Researcher: The target is the LexA repressor DNA-binding domain-containing protein from Symbiobacterium.

Target sequence: MTTSYADEALIDSLQRTNARLQEENRLLRQMLNLTPAQRRVYQAIAELEQELGYAPTLRQVADRAGLRSTATVHAHLQRLLQAGVIRRASRTVGYTTRGQAS

Starting minibinder: SQEERDRRLKEALRRKARYLKKVVEAEIASGEADEEKLEALEELLAFIEDYLDDIDDYNASDAAFFFQEILDFLARVL

Co-folded model of the target and the binder:
């Protein structure tokens, strides 16, 4: 029994699927570890981006999350980036900081 | 236990934040700050108030991180 082109394609497909599932599992675990305050900010960003169709300002996030200061939002964004639960993405995080990944 | 040490840390940070809030309120009330500094002091006060409202939700690491961010903000205002 020799490895055929079809066998190699199947192996490649399974490897890509496995990598995708591992990344999804990592993100789900990080989401479960969010504190209530981190979750409020994360949800505010996600909701506003979907409603607006573009990145919200820090003020819009603060208002949606029930926060008085945009400094609070900025600090939360740094912690969320460090936790790996937000990135510069079209649907999840429209207002990420300096474009650096944590 | 680590849980008790974390609780004690957060309690100490809460007391420090309440003290800083009173200091910032006094500086605002003094009338000595110009318009730009006053705006920064009001933003700092709001930052401290958010912290005090939410600190029970923070784990110890976040409580320390956010308090340091408040101190850094204060240093820039002064």
């Amino acid at each position: 029994m020799t490895t055929s082109y079809a066998d190699e394609a199947l192996i490649d497909s399974l490897q890509r699927t496995n990598a995708r599932l591992q990344e999804e599992n990592r993100l789900l675990r990080q989401m479960l570890n969010l504190t209530p305050a981190q979750r409020r900010v994360y949800q505010a960003i996600a909701e506003l981006e979907q409603e607006l169709g573009y990145a919200p300002t820090l003020r819009q996030v603060a208002d949606r999350a029930g926060l008085r200061s945009t400094a609070t939002v900025h600090a939360h964004l740094q912690r969320l980036l460090q936790a790996g639960v937000i990135r510069r993405a079209s649907r999840t995080v429209g207002y990420t900081t300096r474009g650096q990944a944590s | 236990s680590q849980e008790e040490r974390d609780r004690r840390l957060k309690e100490a940070l809460r007391r420090k934040a309440r003290y800083l809030k009173k200091v910032v309120e006094a500086e605002i009330a003094s009338g000595e700050a110009d318009e730009e500094k006053l705006e920064a002091l009001e933003e700092l006060l709001a930052f401290i108030e958010d912290y005090l409202d939410d600190i029970d939700d923070y784990n110890a690491s976040d409580a320390a991180f956010f308090f340091q961010e408040i101190l850094d903000f204060l240093a820039r205002v002064l």

Modeller: Every structure and every effect on binding here is computed, not measured.

Researcher: Does A46H+F65E weaken the starting design's binding?

Modeller: Yes, the prediction is much weaker. The binder's Ala46 sits against target Arg68 and Ser69, and its Phe65 covers Ala75, Gln78 and Arg79. Histidine may crowd the first site, or glutamate may poorly replace the ring, but no reliable pose emerges to tell us. The start remains our reference.

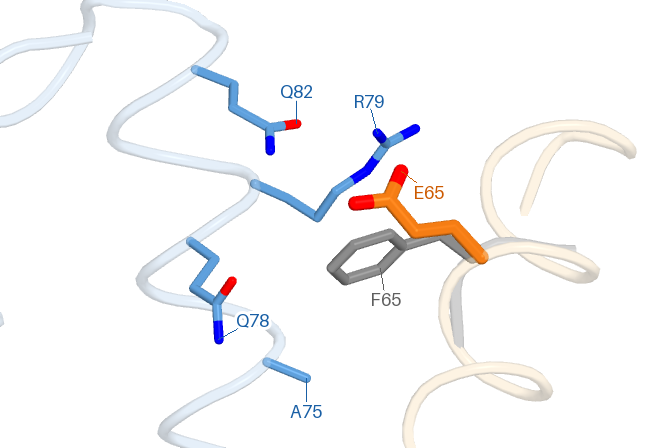
F65E on the reference pose near target Ala75, Gln78 and Arg79, with the old side chain gray, the new orange and target residues blue. These views use one predicted model apiece and draw its polar contacts as dashes; the text goes by what most predictions agree on, which may be fewer bonds.

Researcher: True or false: E43T+D57N would boost affinity.

Modeller: False; predicted affinity falls steeply. In the binder's second helix, Glu43 hydrogen-bonds to target Ser69 and Thr70, while Asp57 forms a salt bridge with target Arg40. Both swaps remove negative charge, which may matter on this arginine-rich surface, though the variant's placement is uncertain.

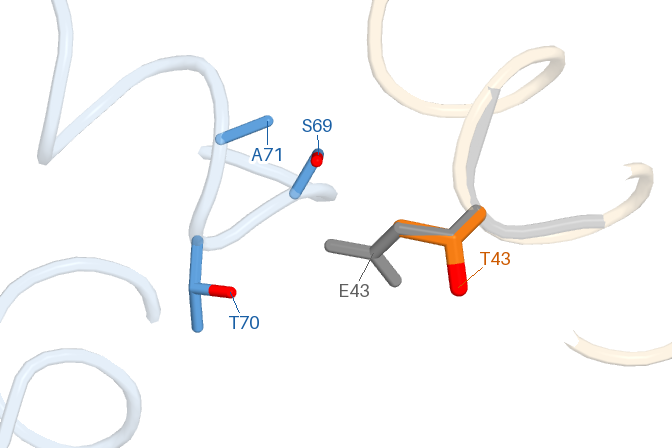
E43T on the reference pose, near target Ser69 and Thr70.

Researcher: Should I worry that E49D+Y58Q might wreck binding?

Modeller: Yes, it is predicted to worsen greatly, with no dependable pose. The binder's Glu49 lies along target Arg68 and pairs with its charge, and its loop residue Tyr58 rests on Ala37 and His76. Aspartate shortens the reach and glutamine removes the ring; either could be costly.

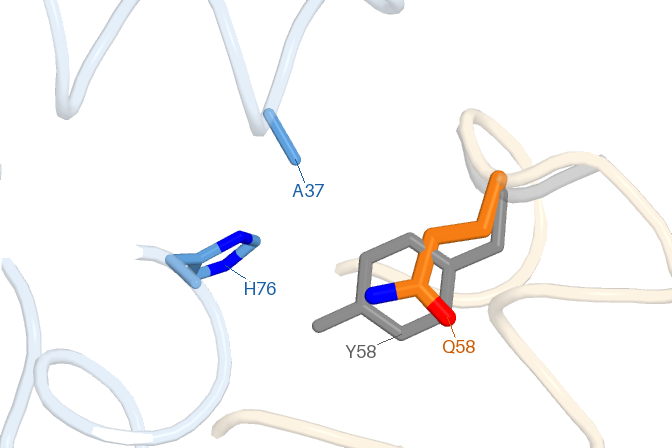
Y58Q on the reference pose, near target Ala37 and His76.

Researcher: If F47H+F66M were the only difference from the reference, would binding stay the same?

Modeller: No, it is expected to drop sharply. Like the phenylalanines, binder His47 touches target Ala71 and Thr72, and Met66 touches Ala75 and His76. His47 even adds a hydrogen bond to Thr72. But the pose shifts, and the binder loses Asp50's packing against Arg68 and Ser61's hydrogen bond to Arg79.

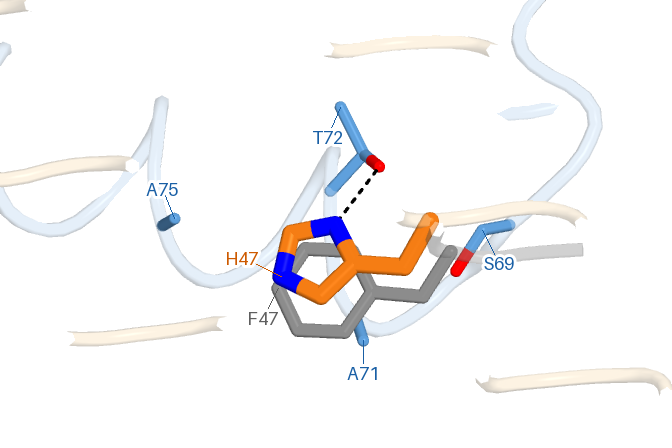
F47H beside target Ala71 and Thr72.

Researcher: Does E43L+D62Y weaken binding?

Modeller: Yes, severely in the model, which cannot settle on a pose. Leucine cannot make binder Glu43's hydrogen bonds, and tyrosine cannot keep the salt bridge from Asp62, in the third helix, to target Arg79. Their effects can't be separated.

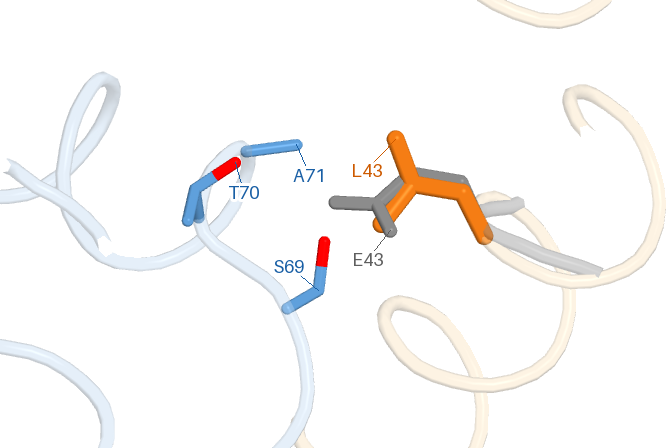
E43L on the reference pose, near target Ser69 and Thr70.

Researcher: True or false: E49S+F65W would raise affinity.

Modeller: False; computed affinity plunges, and the docking is unresolved. Serine probably offers target Arg68 too little surface, while tryptophan puts a larger ring where binder Phe65 meets Ala75, Gln78 and Arg79. Either might contribute.

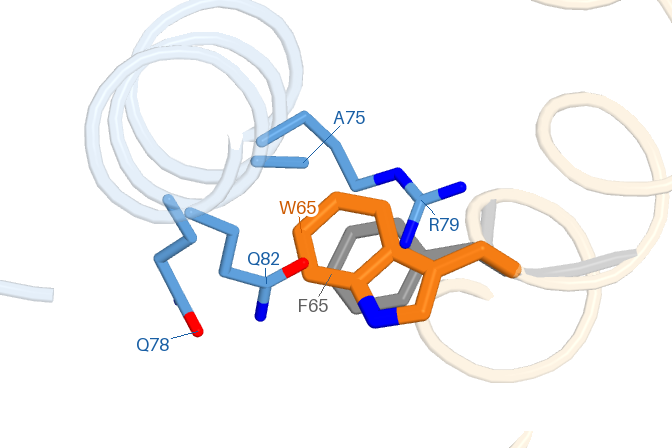
F65W on the reference pose, near target Ala75, Gln78 and Arg79.

Researcher: I'm worried D54R+F73M might ruin binding. Should I be?

Modeller: Yes, the forecast is far poorer, without a trustworthy pose. Binder Asp54 pairs with target Arg40, so arginine there would plausibly be repelled. Methionine also replaces the Phe73 ring that touches target Ala71.

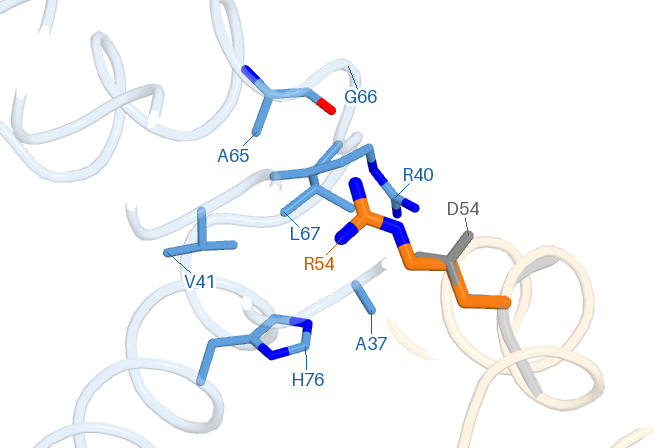
D54R on the reference pose, near target Arg40, Leu67 and His76.

Researcher: With only D50Q+D62L changed, would binding hold steady?

Modeller: No, it should decrease greatly, and no convincing complex is predicted. Binder Asp50 nestles against the target loop at Leu67, hydrogen-bonds to Thr72 and the backbone of Arg68 and Ser69, and pairs with Arg68's charge. Longer, neutral glutamine may not fit that network, while Leu62 forfeits the Arg79 salt bridge.

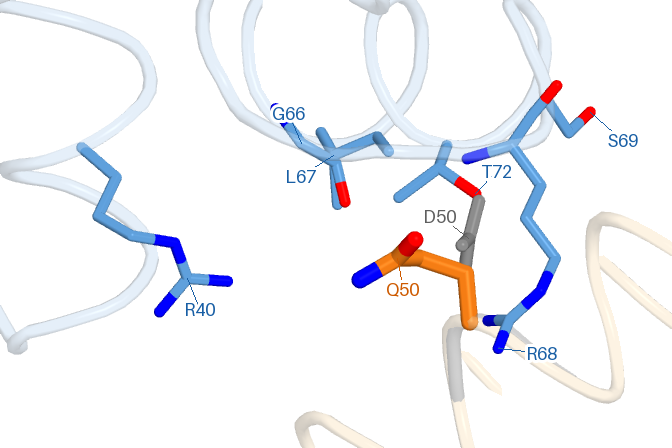
D50Q on the reference pose, near target Leu67, Arg68, Ser69 and Thr72.

Researcher: Does E43W+D53V weaken binding?

Modeller: Yes, by a large predicted margin. Binder Trp43 only grazes target Ser69, where glutamate made hydrogen bonds. Val53 has no lasting contact, whereas Asp53 formed a salt bridge with target Arg68. Polar contacts go, apparently without useful packing in return.

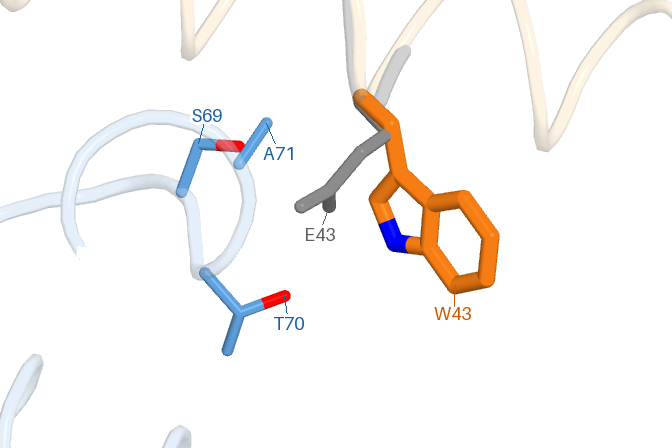
E43W beside target Ser69 and Thr70.

Researcher: True or false: F47D would boost affinity.

Modeller: False; modelled affinity collapses, and this swap alone is responsible. Binder Phe47 covers target Ala71 and Thr72. The variant's pose is unreliable, but a small charged group probably suits this uncharged patch badly.

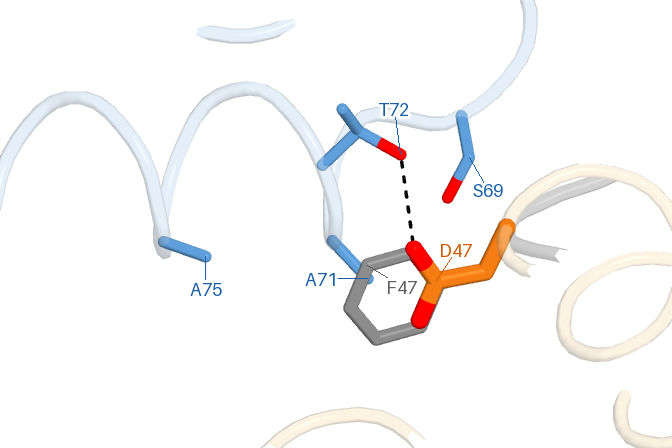
F47D beside target Ala71 and Thr72.

Researcher: Should I fear for binding with E49S+D57E?

Modeller: Yes, it is predicted to be much worse, with no clear pose. Serine again shortens the binder's side chain beside target Arg68. Glu57 keeps its charge but may fit differently where aspartate meets target Pro36 and Arg40. Both Ser49 variants fare poorly, though neither isolates it.

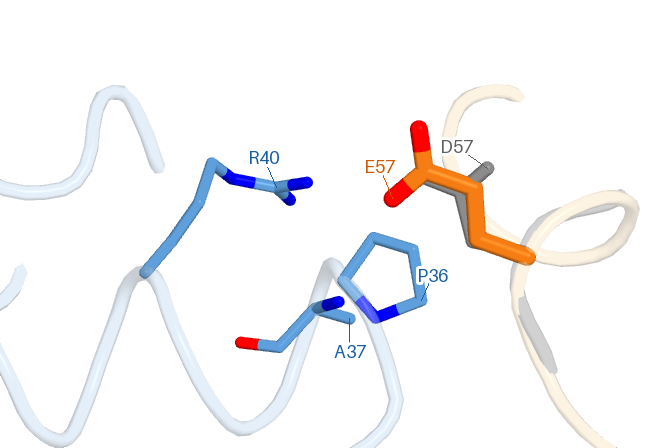
D57E on the reference pose, near target Pro36 and Arg40.

Researcher: If D57A+D62G were the only difference, would binding be unchanged?

Modeller: No, a large decrease is expected. The binder loses its salt bridges from these positions to target Arg40 and Arg79. Ala57 just brushes Thr35 and Pro36, and Gly62 hardly reaches Arg79. New packing by binder Phe66 on Arg79 and binder Glu69 on Ala75 apparently cannot compensate.

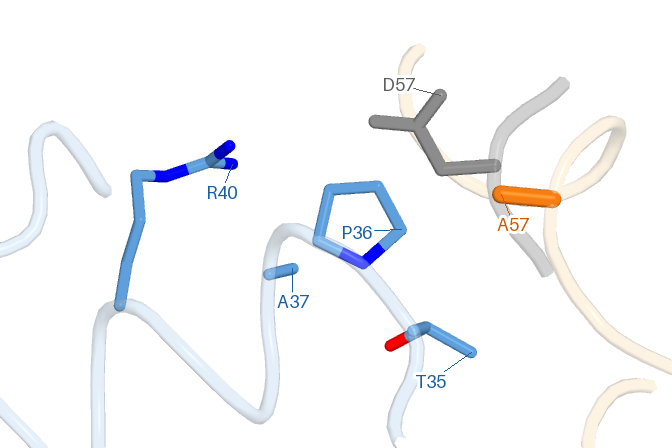
D57A beside target Thr35, Pro36 and Arg40.

Researcher: Does E49L weaken binding?

Modeller: No, it is predicted to strengthen it. Binder Leu49 gives up the salt bridge but still lies against target Arg68. Leucine probably suits arginine's hydrocarbon stem, while binder Asp50 and Asp53 still satisfy the charge. This becomes the reference.

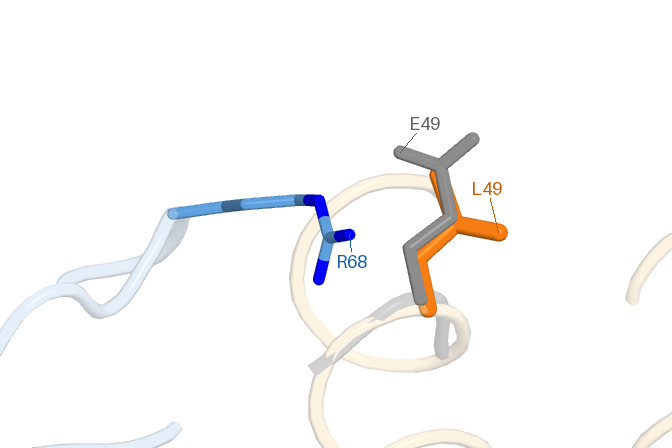
E49L beside target Arg68.

Researcher: True or false: L44A+F66I would raise affinity.

Modeller: True, predicted affinity goes up, and both swaps carry forward. Binder position 44 makes no persistent target contact before or after. Ile66 keeps target Ala75 but leaves His76, and binder Glu69 now touches Ala75. These contacts don't clearly explain the gain or assign it to either swap.

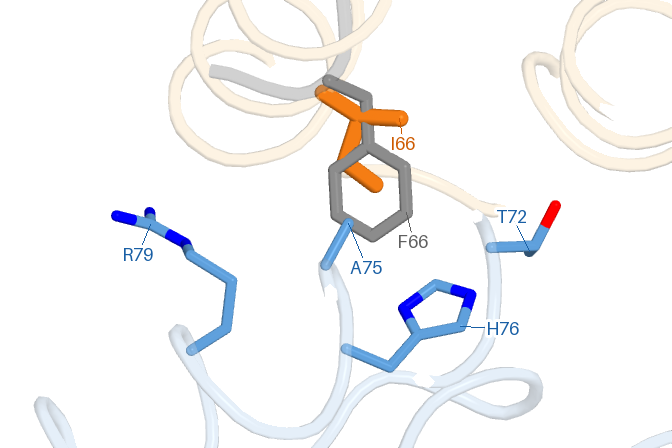
F66I beside target Ala75 and His76.

Researcher: I'm worried D54E+S61D might wreck binding. Should I be?

Modeller: No, the model expects it to improve. Binder Glu54 keeps the salt bridge to target Arg40 and, presumably through its extra length, also touches Leu67 and hydrogen-bonds to His76. Asp61 scarcely meets Arg79, losing serine's hydrogen bond.

Elsewhere, binder Asp57 gains packing on Ala37, while Glu43's hydrogen bond and Ala46's packing with Ser69 disappear, as does Glu69's contact with Ala75. Both swaps join the reference, with the credit undivided.

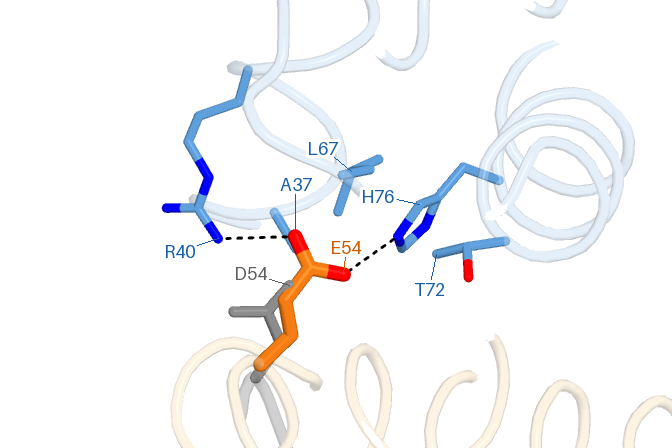
D54E beside target Arg40, Leu67 and His76.

Researcher: With D50T+E54L as the only difference, would binding remain the same?

Modeller: No, it is computed to fall drastically, leaving no credible pose. Threonine removes the binder's charge at the target's Arg68 loop, and leucine can neither pair with Arg40 nor hydrogen-bond to His76. Either loss could be serious.

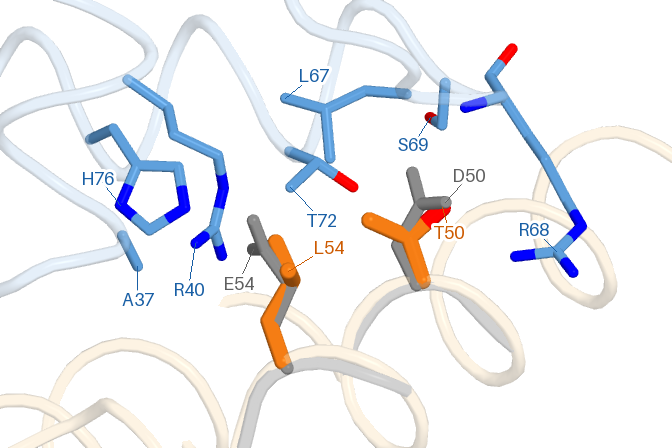
D50T+E54L on the reference pose, near target Arg40, Arg68, Thr72 and His76.

Researcher: Does E54D+F65W weaken binding?

Modeller: Yes, it is predicted to. Binder Asp54 keeps target Arg40 but loses Leu67 and His76, while Trp65 covers the same residues as phenylalanine. Binder Glu43 regains contacts with Ser69 and Thr70, but Asp57 loses Ala37 and its Arg40 salt bridge, and Asn59 leaves Thr35. That fits a preference for glutamate's reach, though tryptophan may contribute. The reference stands.

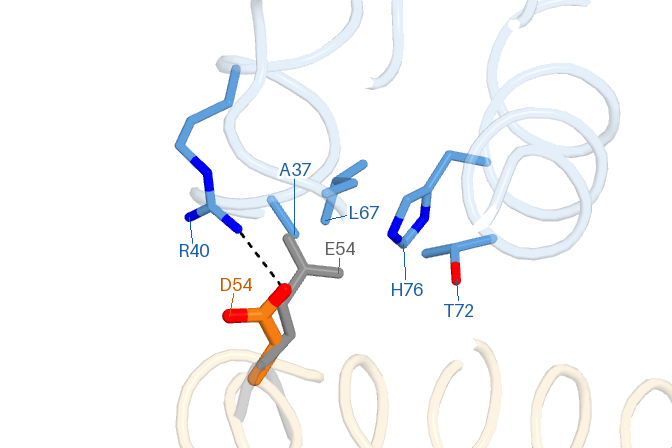
E54D beside target Arg40, Leu67 and His76.

Researcher: Which design is best overall?

Modeller: The one with L44A+E49L+D54E+S61D+F66I. It is predicted to bind far better than the start, with a confidently modelled interface.

Final sequence: SQEERDRRLKEALRRKARYLKKVVEAEIASGEADEEKLEALEEALAFILDYLDEIDDYNADDAAFIFQEILDFLARVL

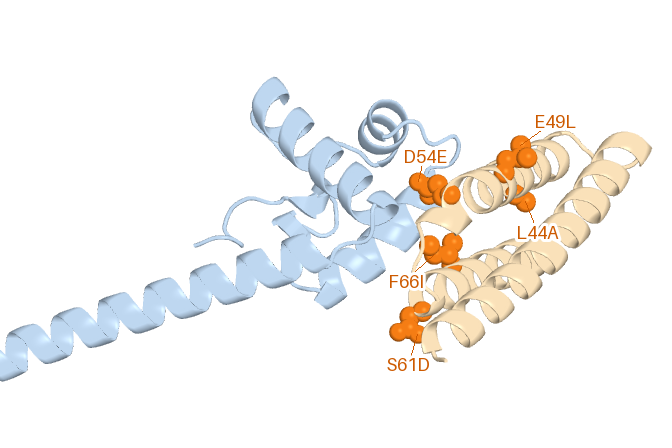
The final complex, with the target pale blue, the binder pale orange and side chains that differ from the start as orange spheres.

Researcher: What does this target want from a binder?

Modeller: The predictions favor acidic side chains facing its arginines: binder Asp50 and Asp53 at Arg68, Glu54 and Asp57 at Arg40, and Asp62 at Arg79. Shape seems to matter too, with short Asp50 fitting the target's loop and longer Glu54 reaching His76.

They also favor nonpolar packing: binder Phe47 on Ala71 and Thr72, Leu49 along Arg68, Tyr58 on Ala37 and His76, and Phe65 and Ile66 around Ala75.

They argue against aspartate at binder position 47, and against neutralizing or reversing those acids, though the latter evidence comes entirely from paired swaps. Position 49 is the exception, where leucine is predicted to beat a salt-bridging glutamate.